# Nanobody swaps against an Aspergillus flavus cupin protein

The target was the (S)-ureidoglycine aminohydrolase cupin domain-containing protein from Aspergillus flavus, possibly a single domain of it.

Target sequence: MSVGFSHHANADKDNAEKPISCDFFRLEKGSPLVHTYMCDEMKIITKGEFQISDETGQTVSAKPGDVFYFPRGTKATYTTESYGVGFYVWLFHSRRSDEC

Starting nanobody (VHH): EVQLVESGGGLVQAGDSLRLSCTASGRTFSKYATAWFRQAPGKEREFVSVIIWRNGRTDYADSVRGRFSISADSAKNTVYLQMNSLKPEDTAVYYCAVGNLPIVRLRPREDDFLHWGQGTQVTVSS

Predicted structure:
């Protein structure tokens, strides 16, 4: 079961050309979360743990304090044996809602 | 399957510069993070530098920051490590490594990388 937390912050009105956005997310133990990154993203794990894998099945473990960079176009699968919480920052252009 | 060949090692004096090369056969580097690690005699292998091919983002161990520079040439399928102001403590076997995940930890660990070269020796005499 996965549960999302959102504390979305966006600088679009302050800098429409290159706004910075951030949010928290939470994943509970359950079905894997498959995500394709539309934007370059920096992420820190704040609680719990994740296993993060790519299309080839290569898997890395992620624990609180680990910082990751996900380049635009990455497809990753997240799992957890308990729960995980991350805080992430990306460059989001609201005028092209799904573009960076 | 990726195979990696390091080259450019040698014996130099403190203060000299040296450029290492890592050339991959097989798939291009465009999907991989490529890193340099080094191992001095009797010590654990340690992270030196990393580059993400897709966007050119780089990072360095604190011990080499400002002295070493990592770069990539996609046309030659090659990653370089420019090592300036070399010190005796830089003496080590230098390994290049690639991972299948495009995800790069800001403090990369050995287990983030699947394929490793055989290494090239760098010796810095004082």
């Amino acid at each position: 079961m996965s549960v999302g937390f959102s504390h979305h912050a966006n600088a679009d009105k302050d800098n429409a050309e290159k706004p910075i956005s951030c949010d928290f997310f939470r994943l509970e133990k359950g079905s894997p979360l498959v995500h394709t990154y539309m934007c370059d993203e920096m992420k820190i794990i704040t609680k719990g743990e994740f296993q993060i894998s790519d299309e080839t099945g290569q898997t890395v473990s992620a624990k609180p304090g680990d910082v990751f960079y996900f380049p635009r176009g990455t497809k990753a699968t997240y799992t957890t044996e308990s729960y995980g919480v991350g805080f992430y920052v990306w460059l989001f252009h609201s005028r092209r809602s799904d573009e960076c | 399957e990726v195979q990696l060949v390091e080259s450019g090692g040698g014996l130099v004096q403190a203060g000299d510069s040296l450029r290492l090369s890592c050339t991959a056969s097989g798939r291009t580097f465009s999907k991989y993070a490529t890193a340099w690690f080094r191992q001095a005699p009797g010590k654990e292998r340690e992270f030196v530098s990393v580059i993400i091919w897709r966007n050119g983002r780089t990072d360095y161990a604190d011990s080499v920051r400002g002295r070493f520079s990592i770069s990539a040439d996609s046309a030659k399928n090659t990653v370089y490590l420019q090592m300036n102001s070399l010190k005796p403590e830089d003496t080590a076997v230098y390994y290049c490594a690639v991972g299948n995940l495009p995800i790069v930890r800001l403090r990369p660990r050995e287990d983030d990388f699947l394929h490793w070269g055989q290494g090239t020796q760098v010796t810095v005499s004082s």

The target site was mostly strand, comprising M42, I52 to D54, Q58, V60 to A62, D66 to F70, T74 and A76, with D40, K63, P71 and R72 in loops. Numbering runs sequentially along each chain, without an antibody scheme.

All structures and binding effects here came from computation, not measurement. A script chose the swaps, all in the nanobody, and each mutant was built on and compared with the best design so far. The start had no reliably modelled pose.

## V104I

V104I left predicted affinity about the same. It added one methylene in CDR3, and the pose stayed uncertain. The swap was not kept.

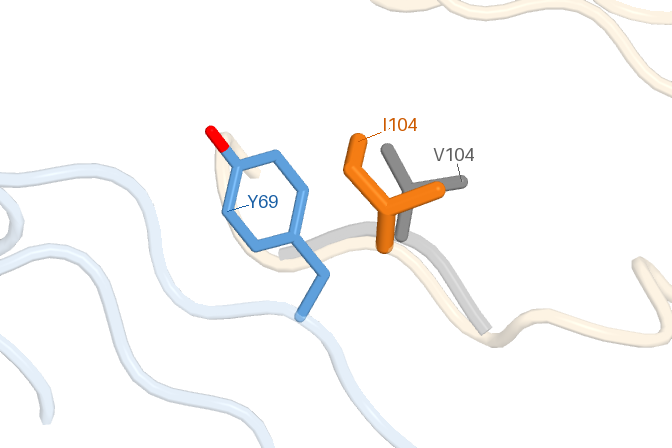
V104I beside target Y69, with the old side chain gray, the new one orange and target residues blue. Here and below, any dashes link polar atoms that lie close in one sampled model; the description keeps to bonds found in a majority of the models.

## L101Y + R105T

With L101Y + R105T, computed binding went down. CDR3 gained an aromatic ring and lost a positive charge, but without a dependable pose neither change could be blamed. Both were dropped.

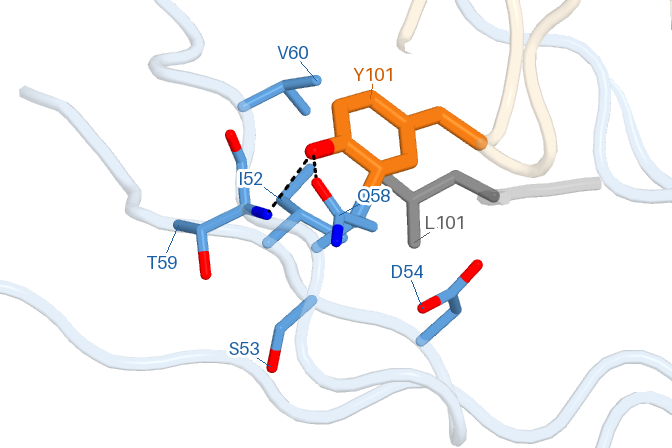
L101Y with target I52, S53, D54, Q58, T59 and V60.

## N100T

N100T performed about like the start in silico and was set aside. One small polar CDR3 residue replaced another, and the pose remained unresolved.

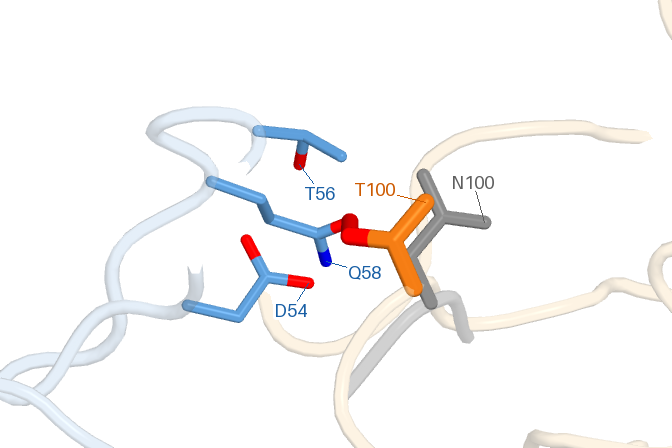
N100T with target D54, T56 and Q58.

## R105Q

Predicted affinity was lower for R105Q, which was discarded. Glutamine is polar but neutral, so the CDR3 arginine's charge or reach may have mattered, though no trustworthy contacts showed how.

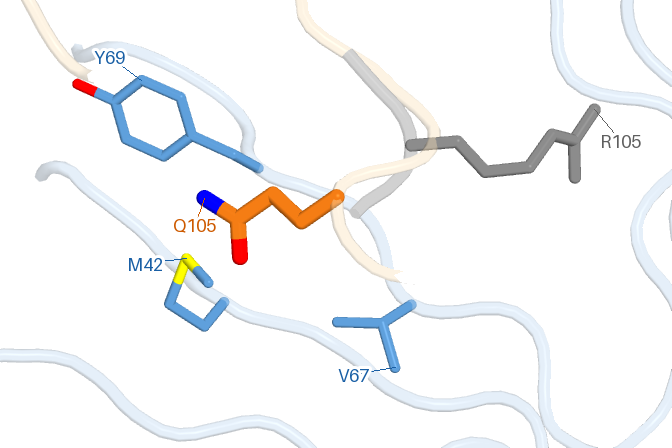
R105Q with target M42, V67 and Y69, the old binder laid onto the new pose.

## I103N

I103N underperformed the start in silico and was dropped. The pose was again uncertain, leaving only the inference that this CDR3 position preferred a hydrophobic side chain to an amide.

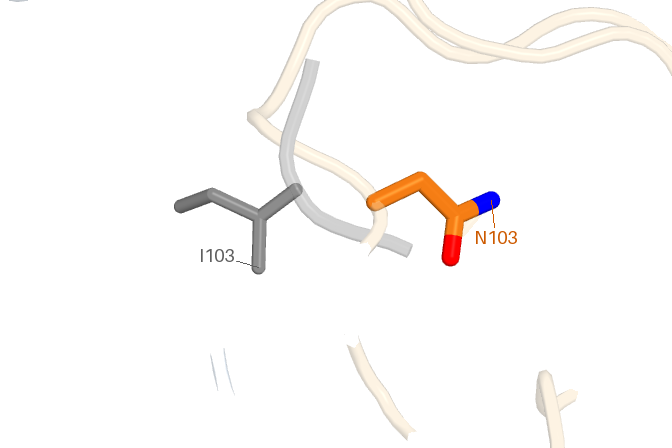
I103N, the old binder laid onto the new pose, with no target residue close enough to draw.

## D112Y

D112Y lowered computed binding and was not kept. A large ring replaced a short acid in CDR3, with no reliable interface to explain the loss.

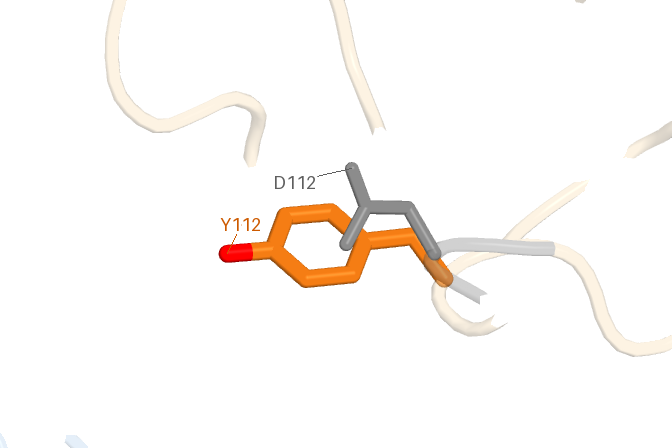
D112Y, the old binder laid onto the new pose, with no target residue near enough to appear.

## L101F + R105Y

For L101F + R105Y, predicted affinity was lower, so the start stood. The two CDR3 aromatics produced no convincing pose. Every mutant lacking R105 had now fared worse, so F101 was not necessarily responsible.

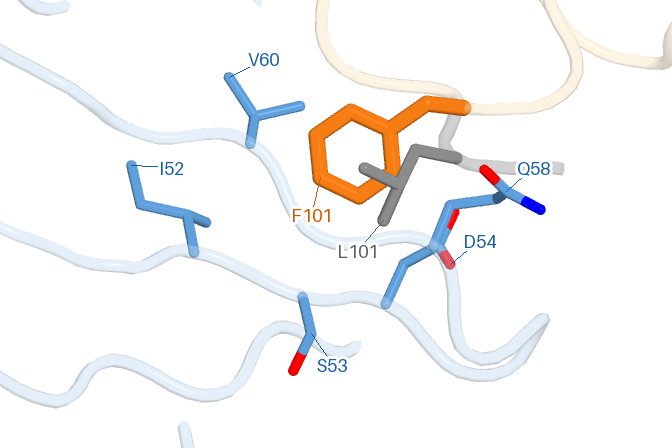
L101F with target I52, S53, D54, Q58 and V60.

## L101S

L101S outperformed the start in silico and became the best design so far. A well-defined pose appeared, in which S101 hydrogen-bonded to target D54 and, through its backbone, to target Q58. A small hydroxyl probably suited this polar patch better than leucine, whose side chain cannot donate a hydrogen bond to a carboxylate.

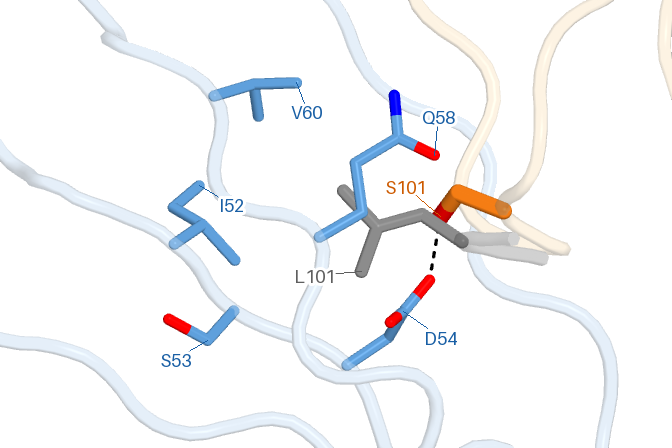
L101S with target I52, S53, D54, Q58 and V60.

## L106F

Computed binding went up with L106F, which was carried forward. Both residues at this CDR3 position lay against target V67 and shared a backbone hydrogen bond with it. Elsewhere, binder P102 lost its packing against target D54. The ring may have covered more hydrophobic surface, but the contacts did not explain the gain.

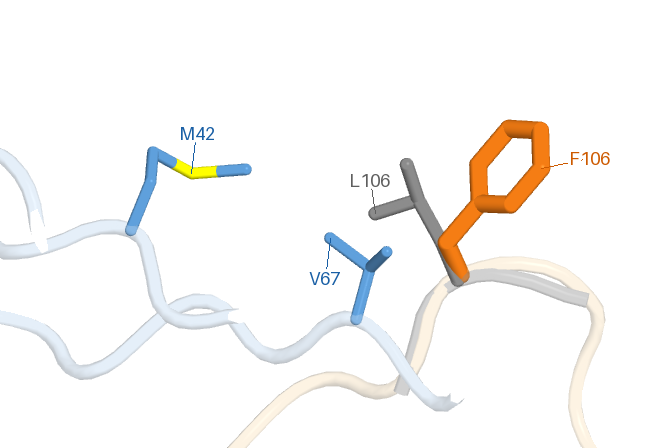
L106F with target M42 and V67.

## R54I + F106Y + R109Y

R54I + F106Y + R109Y sent computed binding sharply down and was rejected. The pose became unreliable. Before, R54 in CDR2 had only grazed target Y69 and P71, F106 had rested on target V67, and R109 in CDR3 had formed a salt bridge with target D66. Losing that bridge or putting a hydroxyl beside the valine could have hurt, but the effects were inseparable.

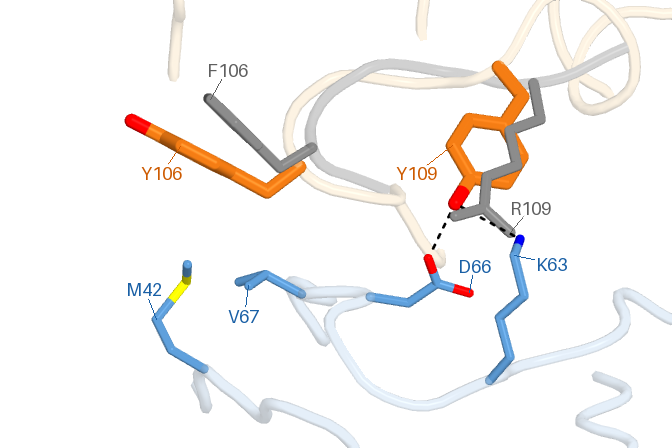
F106Y and R109Y with target M42, K63, D66 and V67.

## V104I

On the L101S + L106F background, V104I made little difference to predicted affinity and was not kept. Isoleucine packed against target Y69 and paired with its backbone just as valine had. Either branched hydrophobic residue apparently served.

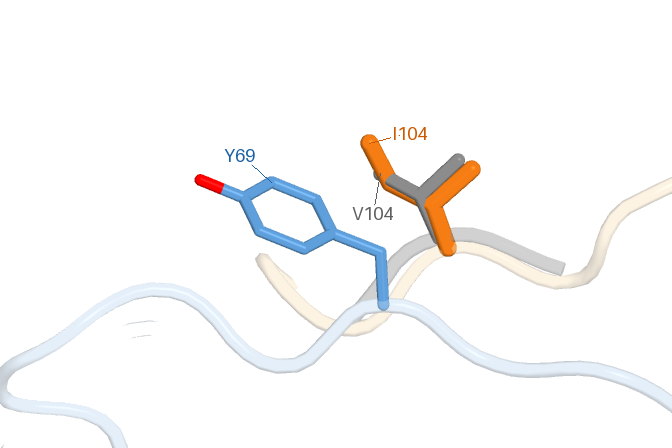
V104I beside target Y69.

## Y32Q

Predicted affinity was far lower with Y32Q, which was discarded. Neither residue at this CDR1 position touched the target consistently, so contacts offered no explanation. The tyrosine may have supported the binding loops from within the nanobody.

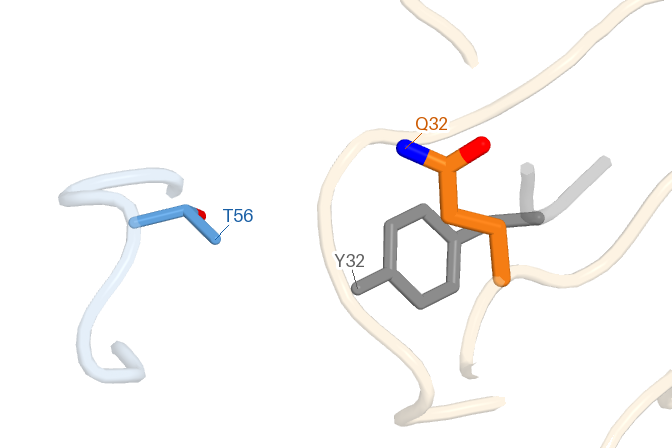
Y32Q with target T56.

## N100F + D112F

N100F + D112F underperformed by a wide margin in silico and was dropped. Both original CDR3 residues had hydrogen-bonded to target Q58 through their backbones, and the mutant had no dependable pose. Phenylalanine retains those backbone groups, so the bulky rings may instead have distorted the loop or crowded this polar edge.

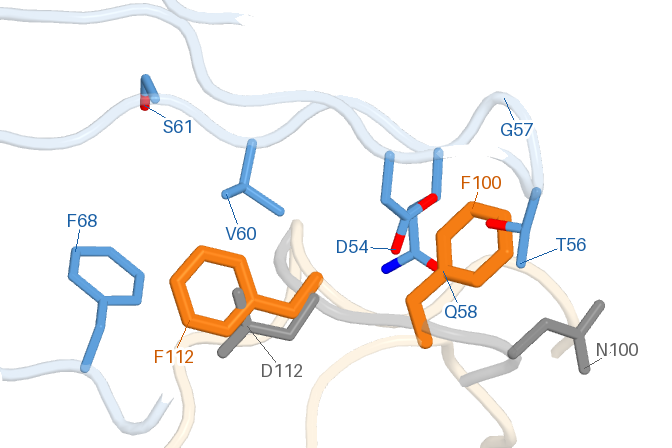
N100F and D112F laid onto the earlier design's pose, with target residues including D54, T56, Q58 and V60.

## F106L + L114Q

Computed binding went down for F106L + L114Q, and neither swap was kept. L106 retained the packing and backbone bond with target V67 and also touched target M42. In CDR3, Q114 packed against target Q58 as leucine had and added a hydrogen bond to it.

Binder R54 gained packing with target P71, and binder P102 with target D54 and T74, while S101 lost its packing against target Q58. The added contacts did not account for the decline, although undoing the earlier L106F gain might have contributed.

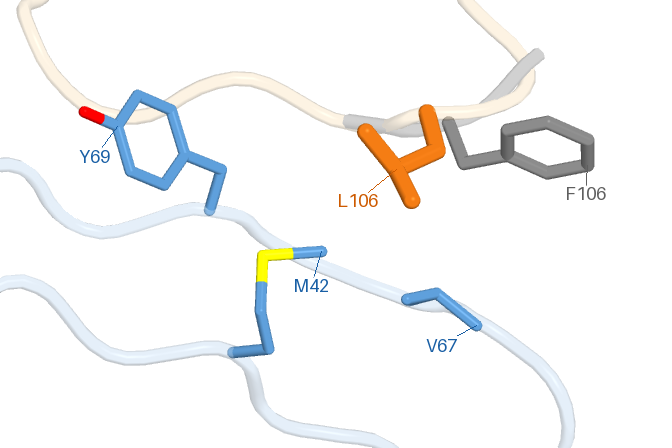
F106L with target M42, V67 and Y69.

## L114Y

L114Y gave lower predicted affinity and was set aside. Tyrosine kept leucine's packing against target Q58 and added a hydrogen bond to the backbone of target T59, while binder R54 gained contact with target P71. As with Q114, the extra bond brought no overall benefit, perhaps because it merely replaced one to water.

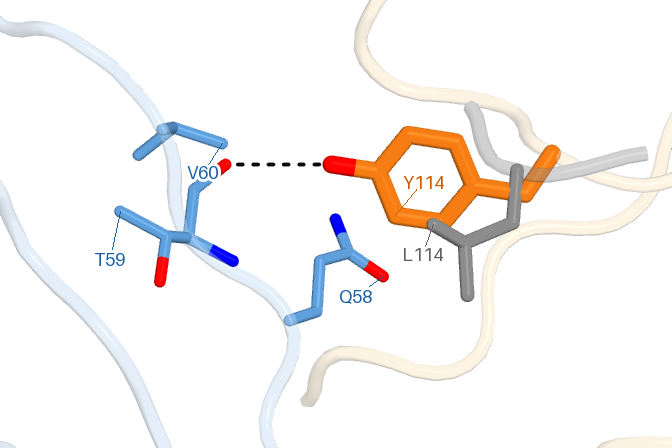
L114Y with target Q58, T59 and V60.

## A33R + N100T + V104I

A33R + N100T + V104I raised computed binding, and all three swaps were carried forward. Position 33 in CDR1 had no persistent target contact before or after. T100 lacked asparagine's backbone bond to target Q58 and only brushed target T56, while I104 preserved both interactions with target Y69.

Binder R105 gained packing against target D66 and binder D111 against target V60, whereas S101 lost packing against target Q58. A slight shift of CDR3 was plausible. N100T and V104I had each been neutral on earlier backgrounds, but A33R was never tried alone, so no single swap could be credited.

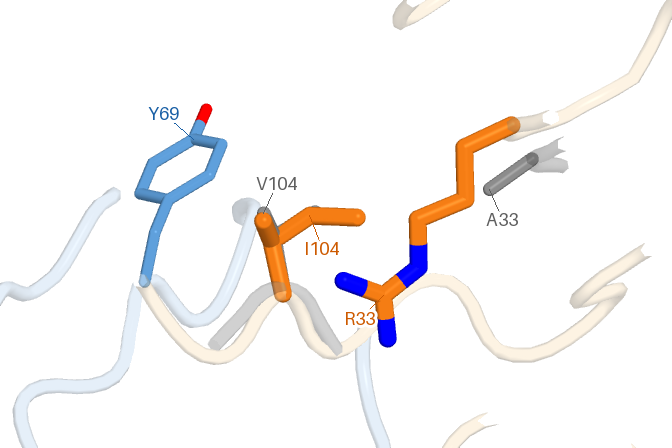
V104I and A33R, with target Y69.

## R57Y + F106L

R57Y + F106L outperformed the best design so far in silico and was kept. Neither arginine nor tyrosine at CDR2 position 57 held a steady target contact. F106 had by then lain against target M42, V67 and Y69, whereas L106 kept only V67, including the backbone bond.

Binder I52, R54 and P102 gained packing against target Y69, P71 and D54, respectively. Contacts were lost between binder P102 and target P71, binder I103 and target T74, and binder D111 and target V60. Closer CDR2 engagement may have helped, but the two swaps could not be separated.

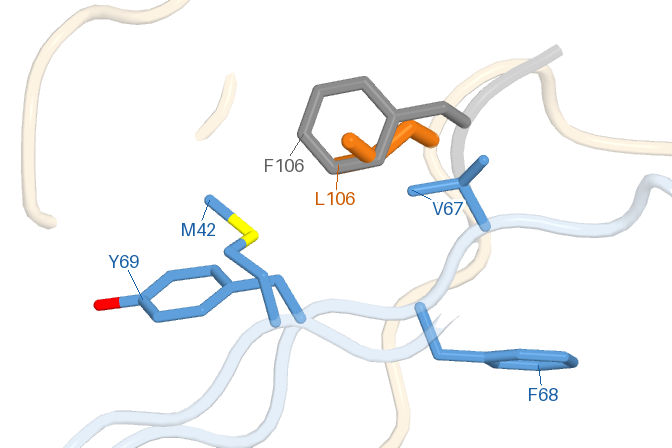
F106L with target M42, V67, F68 and Y69.

## The final design and what the target favors

This last mutant was the overall best, with a confidently modelled interface and far higher predicted affinity than the start. It carried A33R + R57Y + N100T + L101S + V104I, with position 106 back at leucine.

Final sequence: EVQLVESGGGLVQAGDSLRLSCTASGRTFSKYRTAWFRQAPGKEREFVSVIIWRNGYTDYADSVRGRFSISADSAKNTVYLQMNSLKPEDTAVYYCAVGTSPIIRLRPREDDFLHWGQGTQVTVSS

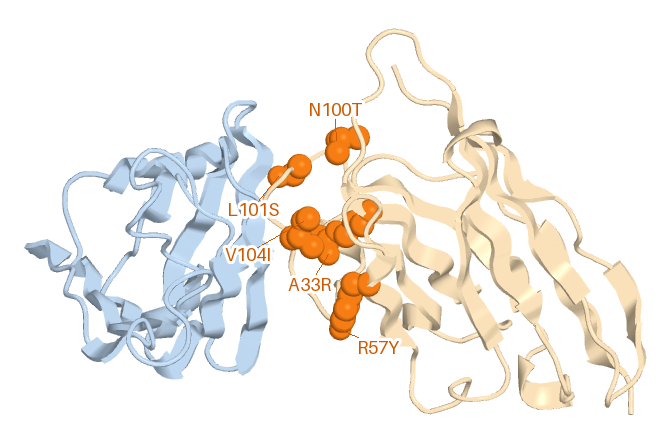
The final complex, with the target pale blue, the binder pale orange and side chains that differ from the start as orange spheres.

The predictions favored a CDR3 running along the target strand, with binder positions 104 and 106 pairing with the backbones of target Y69 and V67. Both suited hydrophobic side chains: valine or isoleucine at 104, and leucine or phenylalanine at 106, depending on background. Binder I103 supplied a hydrophobic core against target I52, S53, D54, F68 and F70, with P102 beside it on target D54 and T74.

Around that core, the models favored a small hydrogen-bond donor at binder 101 for target D54. They also favored arginine at 105, which finally formed a salt bridge with target D66, packed against target F68 and bonded to the backbone of target S61. Binder L114 and the backbone of D112 held target Q58. In CDR2, I52 rested on target Y69 and R54 formed a salt bridge with target D40. Binder R109 ended near the like charge of target K63, a possible weakness never tested alone.

The predictions argued against replacing binder Y32 with glutamine, making 103 polar, removing R105, putting aromatics at 112, or trading L114 for a residue offering an extra hydrogen bond.